# Tuning a minibinder against a DUF3791 protein

The target is a DUF3791 domain-containing protein from Prevotellaceae.

Target sequence: MEKRHLEKLIRLPLDELKLAFAASCVEGIARKTGKHYSEVYERMSKVGAIENYILKNYDTLHTESNEYVLEDVEEYIQNRERSATC

Starting minibinder: MREKLESLEERVKTAEDIDELIREIQELAETGSEEARDILERLSIILFIFRDVVKKLRRSGDPDSRERTEAYRRVAIAAIRRAIRLLS

Modelled complex:
């Protein structure tokens, strides 16, 4: 079996962990800002924070403290939103 | 309610578009207890991510898109099953 096929089999549990981690980020920001989770998700999705930052950088982010991760994600969102309003 | 979530689980197994399912979950959360709302909230977010990841995979034309879509579908199903257990 090629290494690529074995990695696909292992990735099934990792994909579940990635989605749970991303959901926890949405919940954490909603809690911190007092905003509804649907509004927070839309804001994050609009700038690509879920797929282009959180999921892409999962290997690094999931090893950090929750508070540190939320600050990083918020900074990413703010930077992307600032660029979009020029 | 439990019966509605069990129906949603079956629909996710074959659904190509889950926007209606997400809407139904959010409506259910609005009428539920505070505990039920928290559980259904997490479920809604996971389904938001599933929906958007599947759309991206479909656009990419990646030859593994179908296999990866089914992997994410299993995660969505697992999330629904977990919600049913927690609300039992």
């Amino acid at each position: 079996m090629e290494k690529r096929h074995l990695e696909k089999l292992i990735r099934l549990p990792l994909d579940e962990l990635k989605l749970a981690f991303a959901a926890s980020c949405v919940e954490g920001i909603a809690r911190k800002t007092g905003k509804h989770y649907s509004e927070v998700y839309e804001r994050m999705s609009k700038v690509g924070a879920i797929e282009n930052y959180i999921l892409k950088n999962y290997d690094t982010l999931h090893t950090e403290s929750n508070e540190y991760v939320l600050e990083d994600v918020e900074e990413y969102i703010q930077n992307r939103e600032r660029s979009a309003t020029c | 309610m439990r019966e509605k979530l069990e129906s949603l689980e079956e629909r996710v197994k074959t659904a190509e578009d889950i926007d209606e399912l997400i809407r139904e979950i959010q409506e259910l959360a609005e009428t539920g207890s505070e505990e039920a709302r928290d559980i259904l909230e997490r479920l809604s977010i996971i389904l938001f991510i599933f929906r958007d990841v599947v759309k991206k995979l479909r656009r990419s034309g990646d030859p593994d898109s179908r296999e990866r879509t089914e992997a994410y579908r299993r995660v969505a199903i697992a999330a629904i099953r977990r919600a049913i257990r927690l609300l039992s």

Every structure and binding effect described here is a computed prediction, and none has been measured.

## Around the target's Tyr37 and Glu27

The first mutant, Ala29→Glu/Phe48→Met/Arg74→Gln, scores above the starting design. On binder helix 2, Ala29 had no lasting contact, whereas Glu29 lies against the target's Tyr37 and hydrogen-bonds to it. Met48, on helix 3, keeps the phenylalanine's contacts with target Tyr37 and Tyr41, and Gln74, on helix 4, just grazes target Leu12. The new hydrogen bond is a plausible source of the gain, though the substitutions are not tested separately. All three carry forward as the baseline, the design to beat.

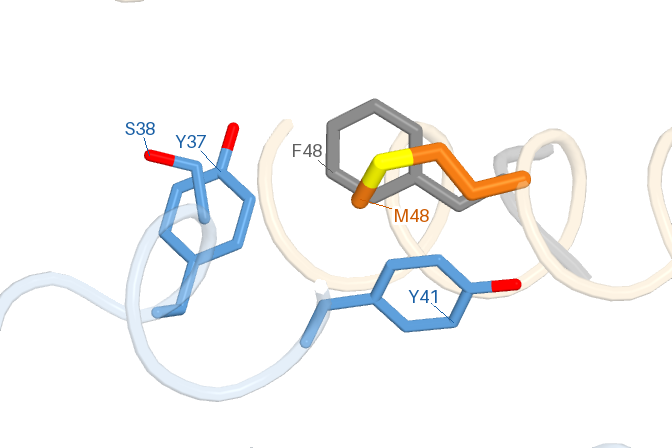
Phe48→Met beside target Tyr37, Ser38 and Tyr41, with the old side chain in gray, the new one in orange and target residues in blue. These views use one predicted model apiece and draw its polar contacts as dashes; the text goes by what most predictions agree on, which may be fewer bonds.

With Glu41→Ile/Glu67→Tyr/Ala78→Val, predicted binding is essentially unchanged. Isoleucine rests on the target's Tyr37 as the glutamate did, suggesting that this helix 3 contact needs no charge. On helix 4, Tyr67 reaches target Lys8, while Val78, like the alanine, only brushes target Glu16. The baseline stays.

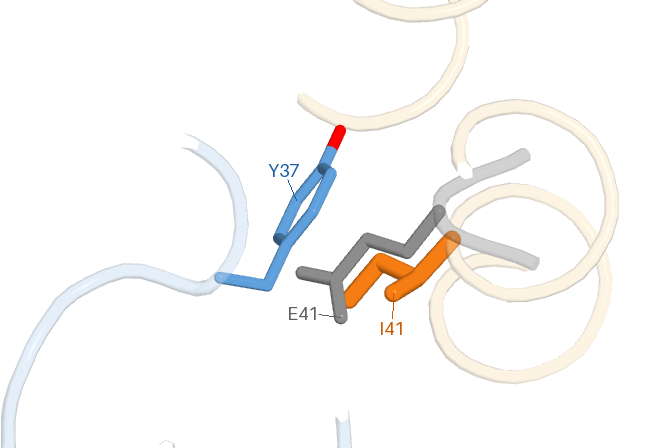
Glu41→Ile next to the target's Tyr37.

Glu41→Leu/Arg42→His/Lys56→Val is predicted to destabilize the complex. Binder Arg42 formed a salt bridge with target Glu27, which the shorter, mostly neutral histidine replaces with a hydrogen bond. Further along helix 3, Val56 still touches target Glu51 but cannot offer lysine's positive charge. Leu41 keeps the contact with target Tyr37 and adds Glu27, so removing positive charges beside target glutamates is the likelier problem.

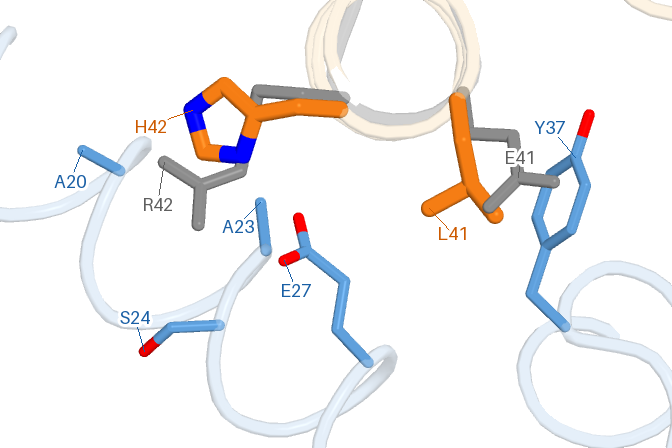
Arg42→His and Glu41→Leu with target Ala20, Ala23, Ser24, Glu27 and Tyr37.

The modelled interaction also gets weaker with Glu41→Gln/Asp52→Pro/Val75→Ile. Binder Asp52 hydrogen-bonded to the target's Tyr41 and Ser45. Proline makes neither bond and, lacking a backbone NH, may distort helix 3. Gln41 stays on target Tyr37, while Ile75 keeps target Glu16 and Leu19 but loses Asp15. Proline is the main suspect, although this mutant cannot prove it.

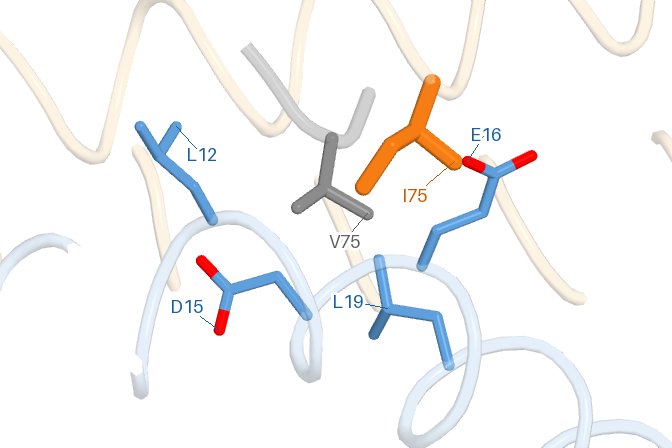
Val75→Ile near target Leu12, Asp15, Glu16 and Leu19.

## The middle of binder helix 3

Glu29→Phe/Ile45→Lys/Glu67→Asp scores far below the baseline. No reliable binding arrangement emerges, so only the old contacts can guide us. Binder Ile45 sat among target Ala23, Val26, Glu27 and Tyr37, a largely nonpolar patch where burying a lysine would probably be costly. Phe29 also lacks the group that hydrogen-bonded to target Tyr37, while Glu67 had no lasting contact to lose.

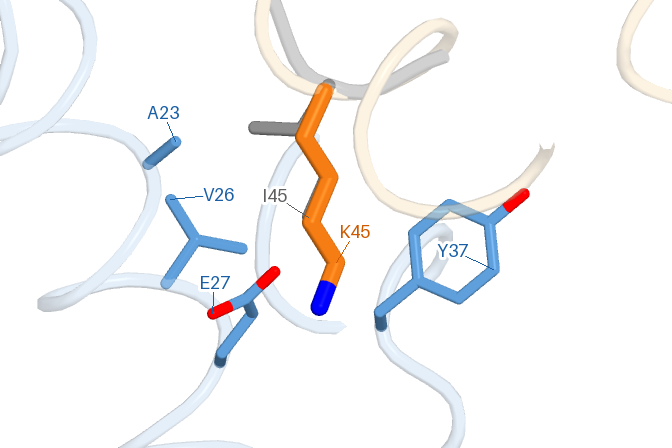
Ile45→Lys, with the mutant laid onto the baseline's pose, among target Ala23, Val26, Glu27 and Tyr37.

On its own, Ile45→Phe sharply reduces predicted binding. Again the model cannot place the binder with confidence. Phenylalanine is hydrophobic too, so shape seems to matter: a broad, rigid ring may not fit where isoleucine nestles between the target's Val26 and Tyr37.

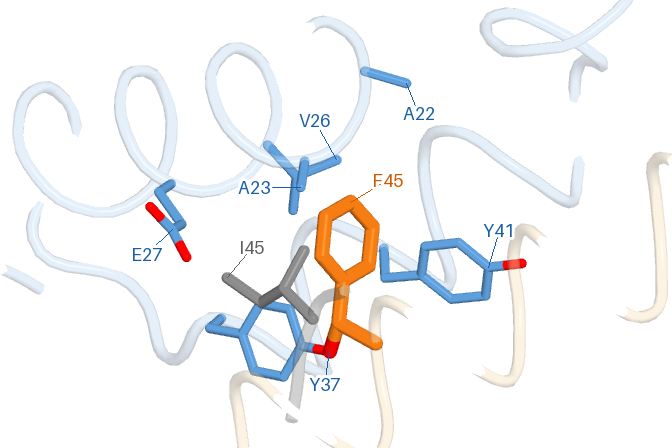
Ile45→Phe with target Ala22, Ala23, Val26, Glu27, Tyr37 and Tyr41.

Ile45→Val/Glu67→Lys/Ala78→Val scores below the baseline. Valine, one carbon smaller than isoleucine, holds on to target Ala23, Val26 and Tyr37 but no longer reaches Glu27. Binder Lys67 finds no regular partner, and Val78 again only skims target Glu16. The likeliest reading is that valine underfills the site.

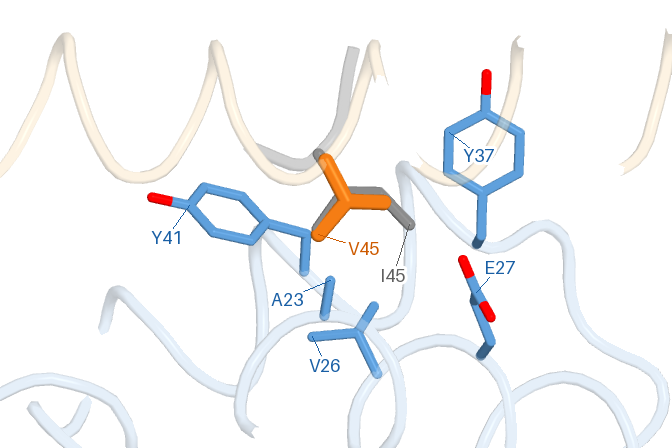
Ile45→Val with target Ala23, Val26, Glu27, Tyr37 and Tyr41.

Next door, Ser44→Lys is predicted to destabilize the complex severely. The binder's serine both touched target Tyr37 and hydrogen-bonded to it. Lysine keeps the touch without the bond, and binder Met48 loses its own contact with that ring. A small hydroxyl side chain apparently suits this close approach, where a long one may crowd its neighbors.

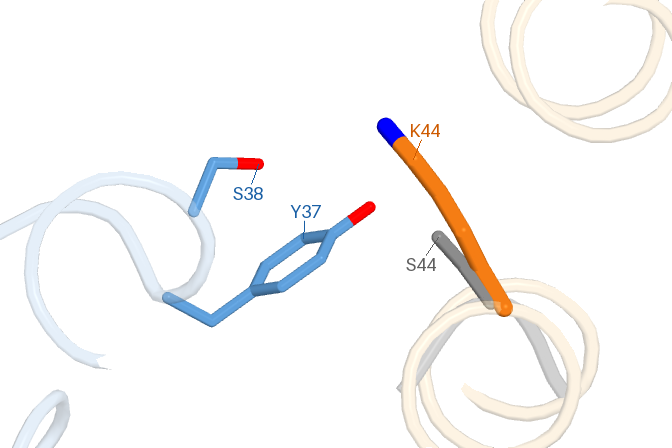
Ser44→Lys beside the target's Tyr37 and Ser38.

## The interface rim and the target's Leu19

Predicted binding improves with Leu57→Tyr. Neither side chain, late in helix 3, makes lasting contact with the target, so the effect appears indirect. Elsewhere, binder Arg51 gains a salt bridge to target Glu42, binder Gln26 and Met48 engage target Ser38, and binder Asp52 is no longer close to the like-charged target Glu51. A small shift in how the binder sits could account for this, but the contacts do not show why tyrosine would cause one. Tyr57 joins the baseline.

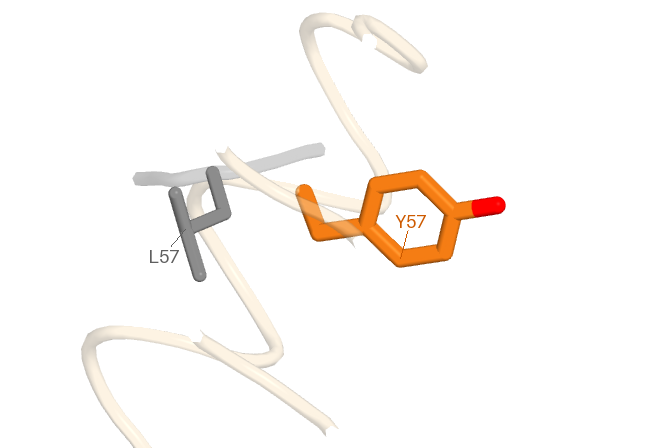
Leu57→Tyr, with the old binder laid onto the new pose and no target residue near enough to draw.

Against this new baseline, Ala36→Leu/Ile49→Met/Tyr72→Ala makes the modelled interaction much weaker. Binder Tyr72, on helix 4, covered the target's Leu19, which alanine cannot reach. On helix 3, Met49 gains target Ala22 and Ala23 but gives up Ile50 and a backbone hydrogen bond to target Tyr41. Position 36 stays out of contact. Either set of lost contacts could be responsible.

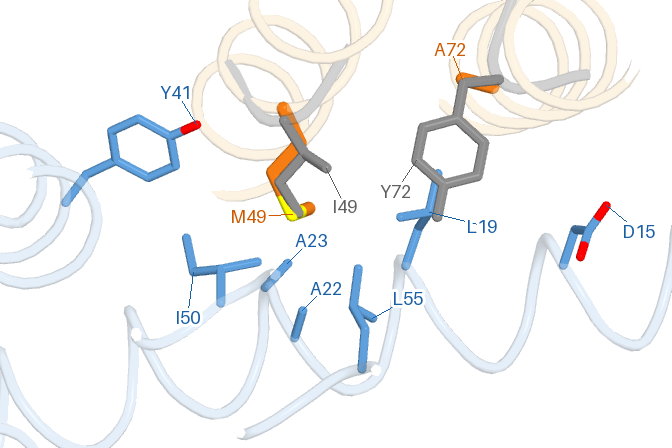
Ile49→Met and Tyr72→Ala with target residues including Leu19, Ala22, Ala23, Tyr41 and Ile50.

Ser33→Asp/Asp38→Pro/Ile49→Met scores about level with the baseline and is not kept. Here Met49 preserves isoleucine's contacts with target Leu19, Tyr41 and Ile50 while adding Ala22 and Ala23, though binder Lys56 loses its salt bridge to target Glu51. Binder positions 33, in a loop, and 38, early in helix 3, do not engage the target. Proline may be tolerated because a helix's first turn has less need of backbone NH groups.

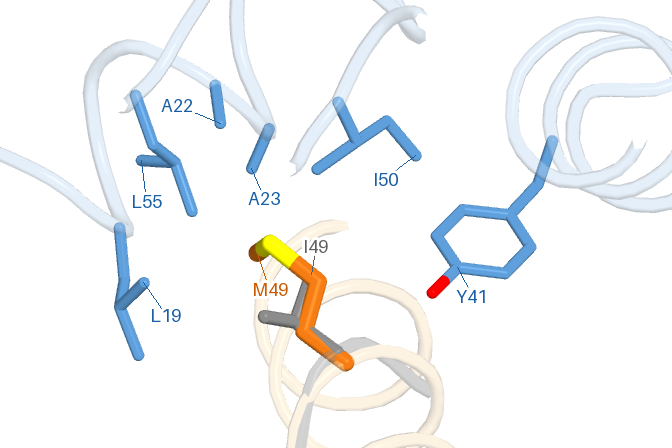
Ile49→Met among target Leu19, Ala22, Ala23, Tyr41, Ile50 and Leu55.

Ser65→Lys leaves predicted binding about where it was. This helix 4 position has no persistent target contact with either residue, so the added charge seems to have nothing to pair with.

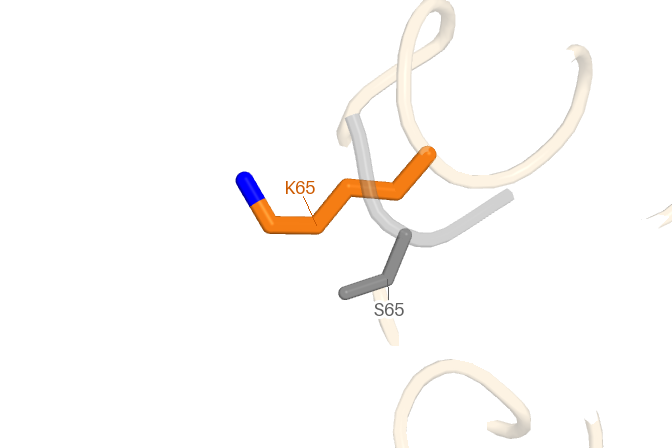
Ser65→Lys, with no target residue close enough to be shown.

Tested alone, Ile49→Met makes no real difference to the modelled interaction. Methionine again retains the old contacts, including the backbone hydrogen bond to target Tyr41, and extends to target Ala22 and Ala23. This hydrophobic patch seems to accept either shape, and touching more residues brings no predicted benefit. Ile49 stays.

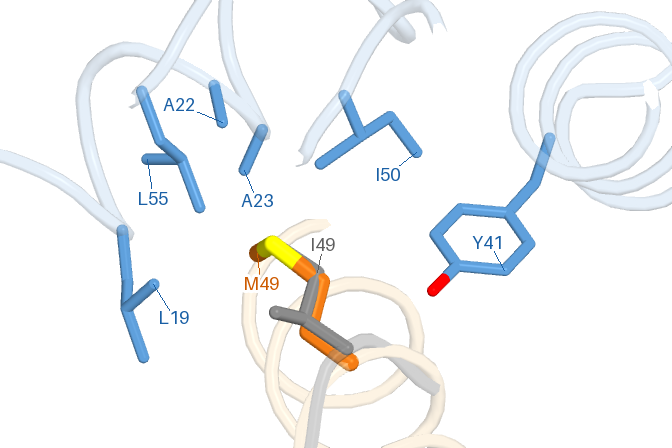
The single substitution Ile49→Met near target Leu19, Ala22, Ala23, Tyr41 and Ile50.

Gly32→Ala also scores roughly even with the baseline. The residue lies in the loop before binder helix 3 and does not engage the target either way. The loop apparently has room for a methyl group.

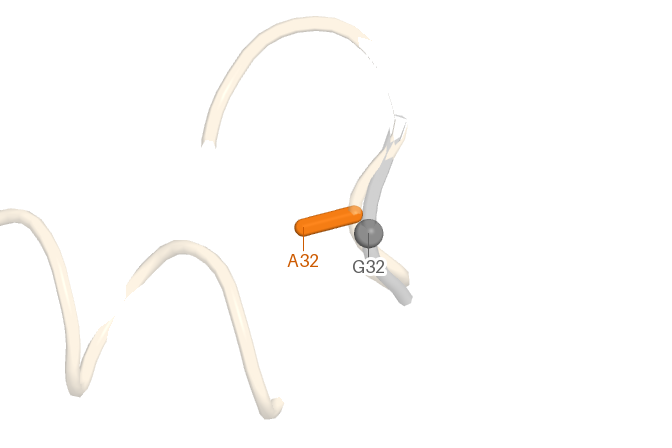
Gly32→Ala, with no target residue within drawing range.

By itself, Tyr72→Ala causes a large drop in predicted binding. The binder's aromatic cover over target Leu19 disappears, as does the distant hydrogen bond from binder Gln26 to target Ser38. The ring probably both buries the leucine and steadies the binder's position. Since Ile49→Met alone is neutral, losing Tyr72 would be enough to explain the earlier mutant that combined them.

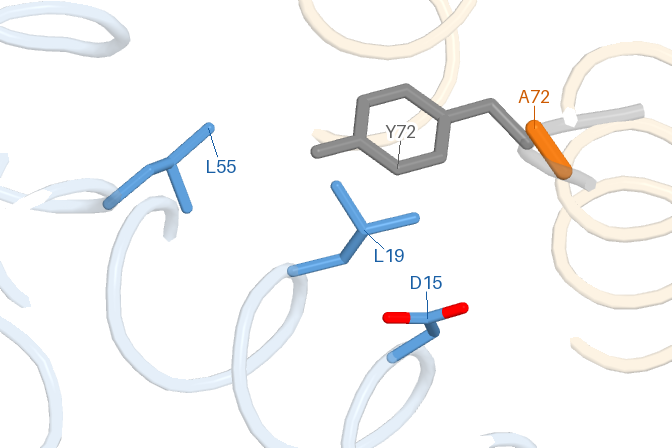
Tyr72→Ala facing target Asp15, Leu19 and Leu55.

## Polar and nonpolar contacts along helix 3

With Glu41→Gln, the modelled interaction is neither clearly stronger nor weaker. Glutamine still leans on the target's Tyr37 and removes a negative charge near target Glu27, so that repulsion seems to cost little. The result also points toward Asp52→Pro or Val75→Ile as the trouble in the earlier mutant containing Gln41, albeit on a different baseline.

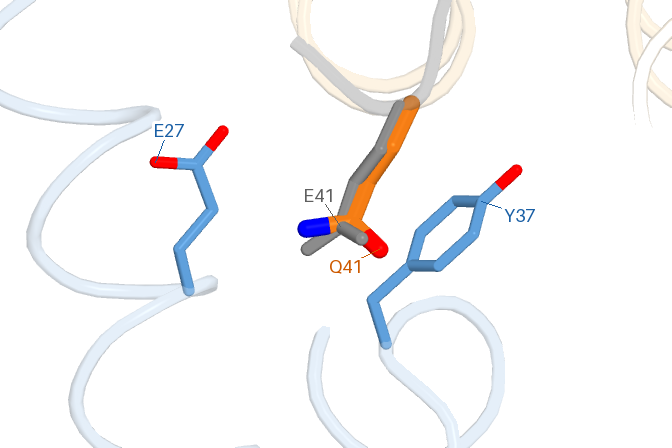
Glu41→Gln near the target's Glu27 and Tyr37.

Arg42→Gly/Asp52→Met/Lys56→His scores far below the baseline. The binder's salt bridges from Arg42 to target Glu27 and from Lys56 to target Glu51 both vanish. Met52 exchanges aspartate's hydrogen bonds to target Tyr41 and Ser45 for packing against Ile50 and Glu51, and glycine may also loosen the helix. The new contacts do not appear to replace the polar ones, but the blame cannot be divided among the substitutions.

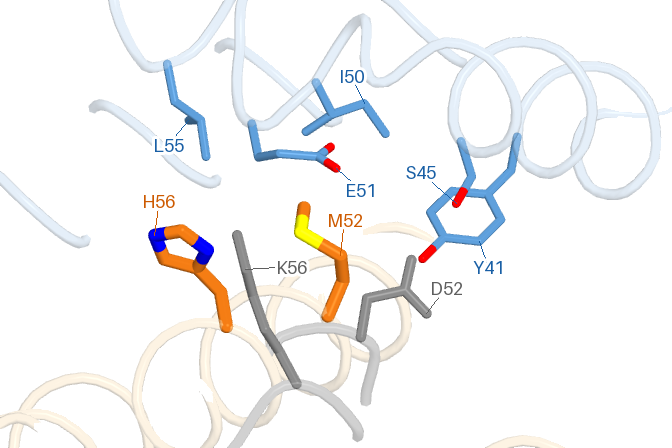
Asp52→Met and Lys56→His with target Tyr41, Ser45, Ile50, Glu51 and Leu55.

Ile46→Thr is predicted to destabilize the complex greatly. Binder Ile46 only lightly touched target Leu19 and Ala23, and threonine makes no lasting contact. So small a loss hardly explains so large an effect. Perhaps isoleucine seals the edge of the hydrophobic patch or supports the binder's own packing, jobs that a smaller, polar residue would do poorly.

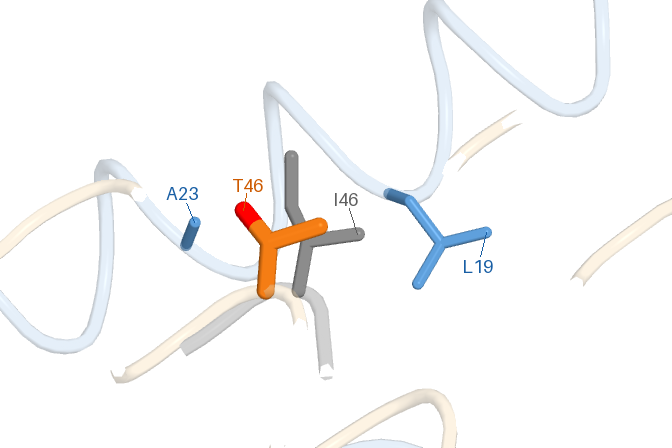
Ile46→Thr beside target Leu19 and Ala23.

Predicted binding is reduced with Leu21→Ser/Ile49→Met/Arg68→Leu. On helix 4, Leu68 loses arginine's glancing contact with target Glu51. Binder position 21 does not engage the target, though serine there could weaken the packing of helix 2. Met49 now lacks the contact with target Ile50 and the backbone hydrogen bond to target Tyr41. Because Ile49→Met is neutral alone, its companions probably contribute to the decline.

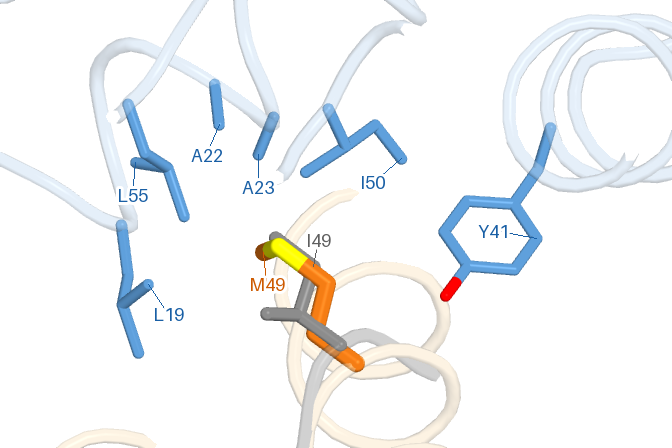
Ile49→Met in the triple mutant, with target Leu19, Ala22, Ala23, Tyr41, Ile50 and Leu55.

## What this target wants from a binder

The best design carries Ala29→Glu/Phe48→Met/Leu57→Tyr/Arg74→Gln. It scores far above the starting minibinder, and its interface is predicted with confidence.

Final sequence: MREKLESLEERVKTAEDIDELIREIQELEETGSEEARDILERLSIILMIFRDVVKKYRRSGDPDSRERTEAYRQVAIAAIRRAIRLLS

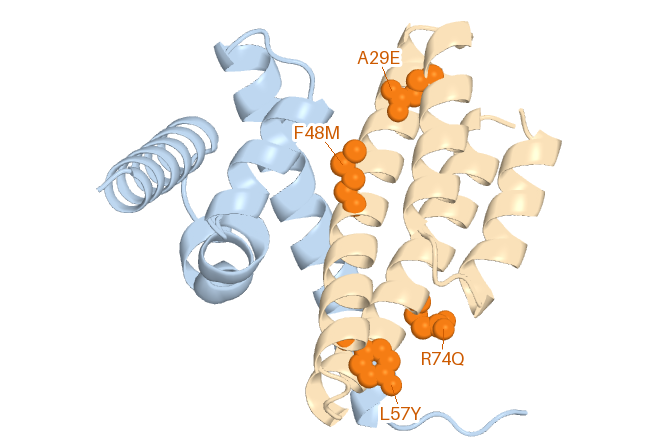
The final complex, with the target in pale blue, the binder in pale orange and side chains that differ from the start as orange spheres.

The predictions favor a closely fitted hydrophobic center on binder helix 3. Position 45 does best as isoleucine, set among target Ala23, Val26 and Tyr37, and position 46 prefers isoleucine to threonine. Met48 spans the target's Tyr37 and Tyr41, while position 49 accepts isoleucine or methionine. From helix 4, a large side chain, here Tyr72, should cover target Leu19, with Val75 alongside.

Around that center, the models favor matched polar partners. The binder's small Ser44 hydrogen-bonds to target Tyr37, as do Gln26 and Glu29, and binder Asp52 bonds to target Tyr41 and Ser45. Binder Arg42, Arg51 and Lys56 pair with target Glu27, Glu42 and Glu51, respectively. Apart from Ser44, the evidence for these comes from combined substitutions or contacts alone. Tyr57 is worth keeping for its apparently indirect predicted benefit, while binder positions 32, 41 and 65 tolerate the changes tried singly.

The predictions argue most clearly against an aromatic ring at binder position 45, lysine at 44, threonine at 46 and alanine at 72. With less certainty, they also discourage lysine or valine at 45, proline at 52, and removing the positive charges that face the target's glutamates.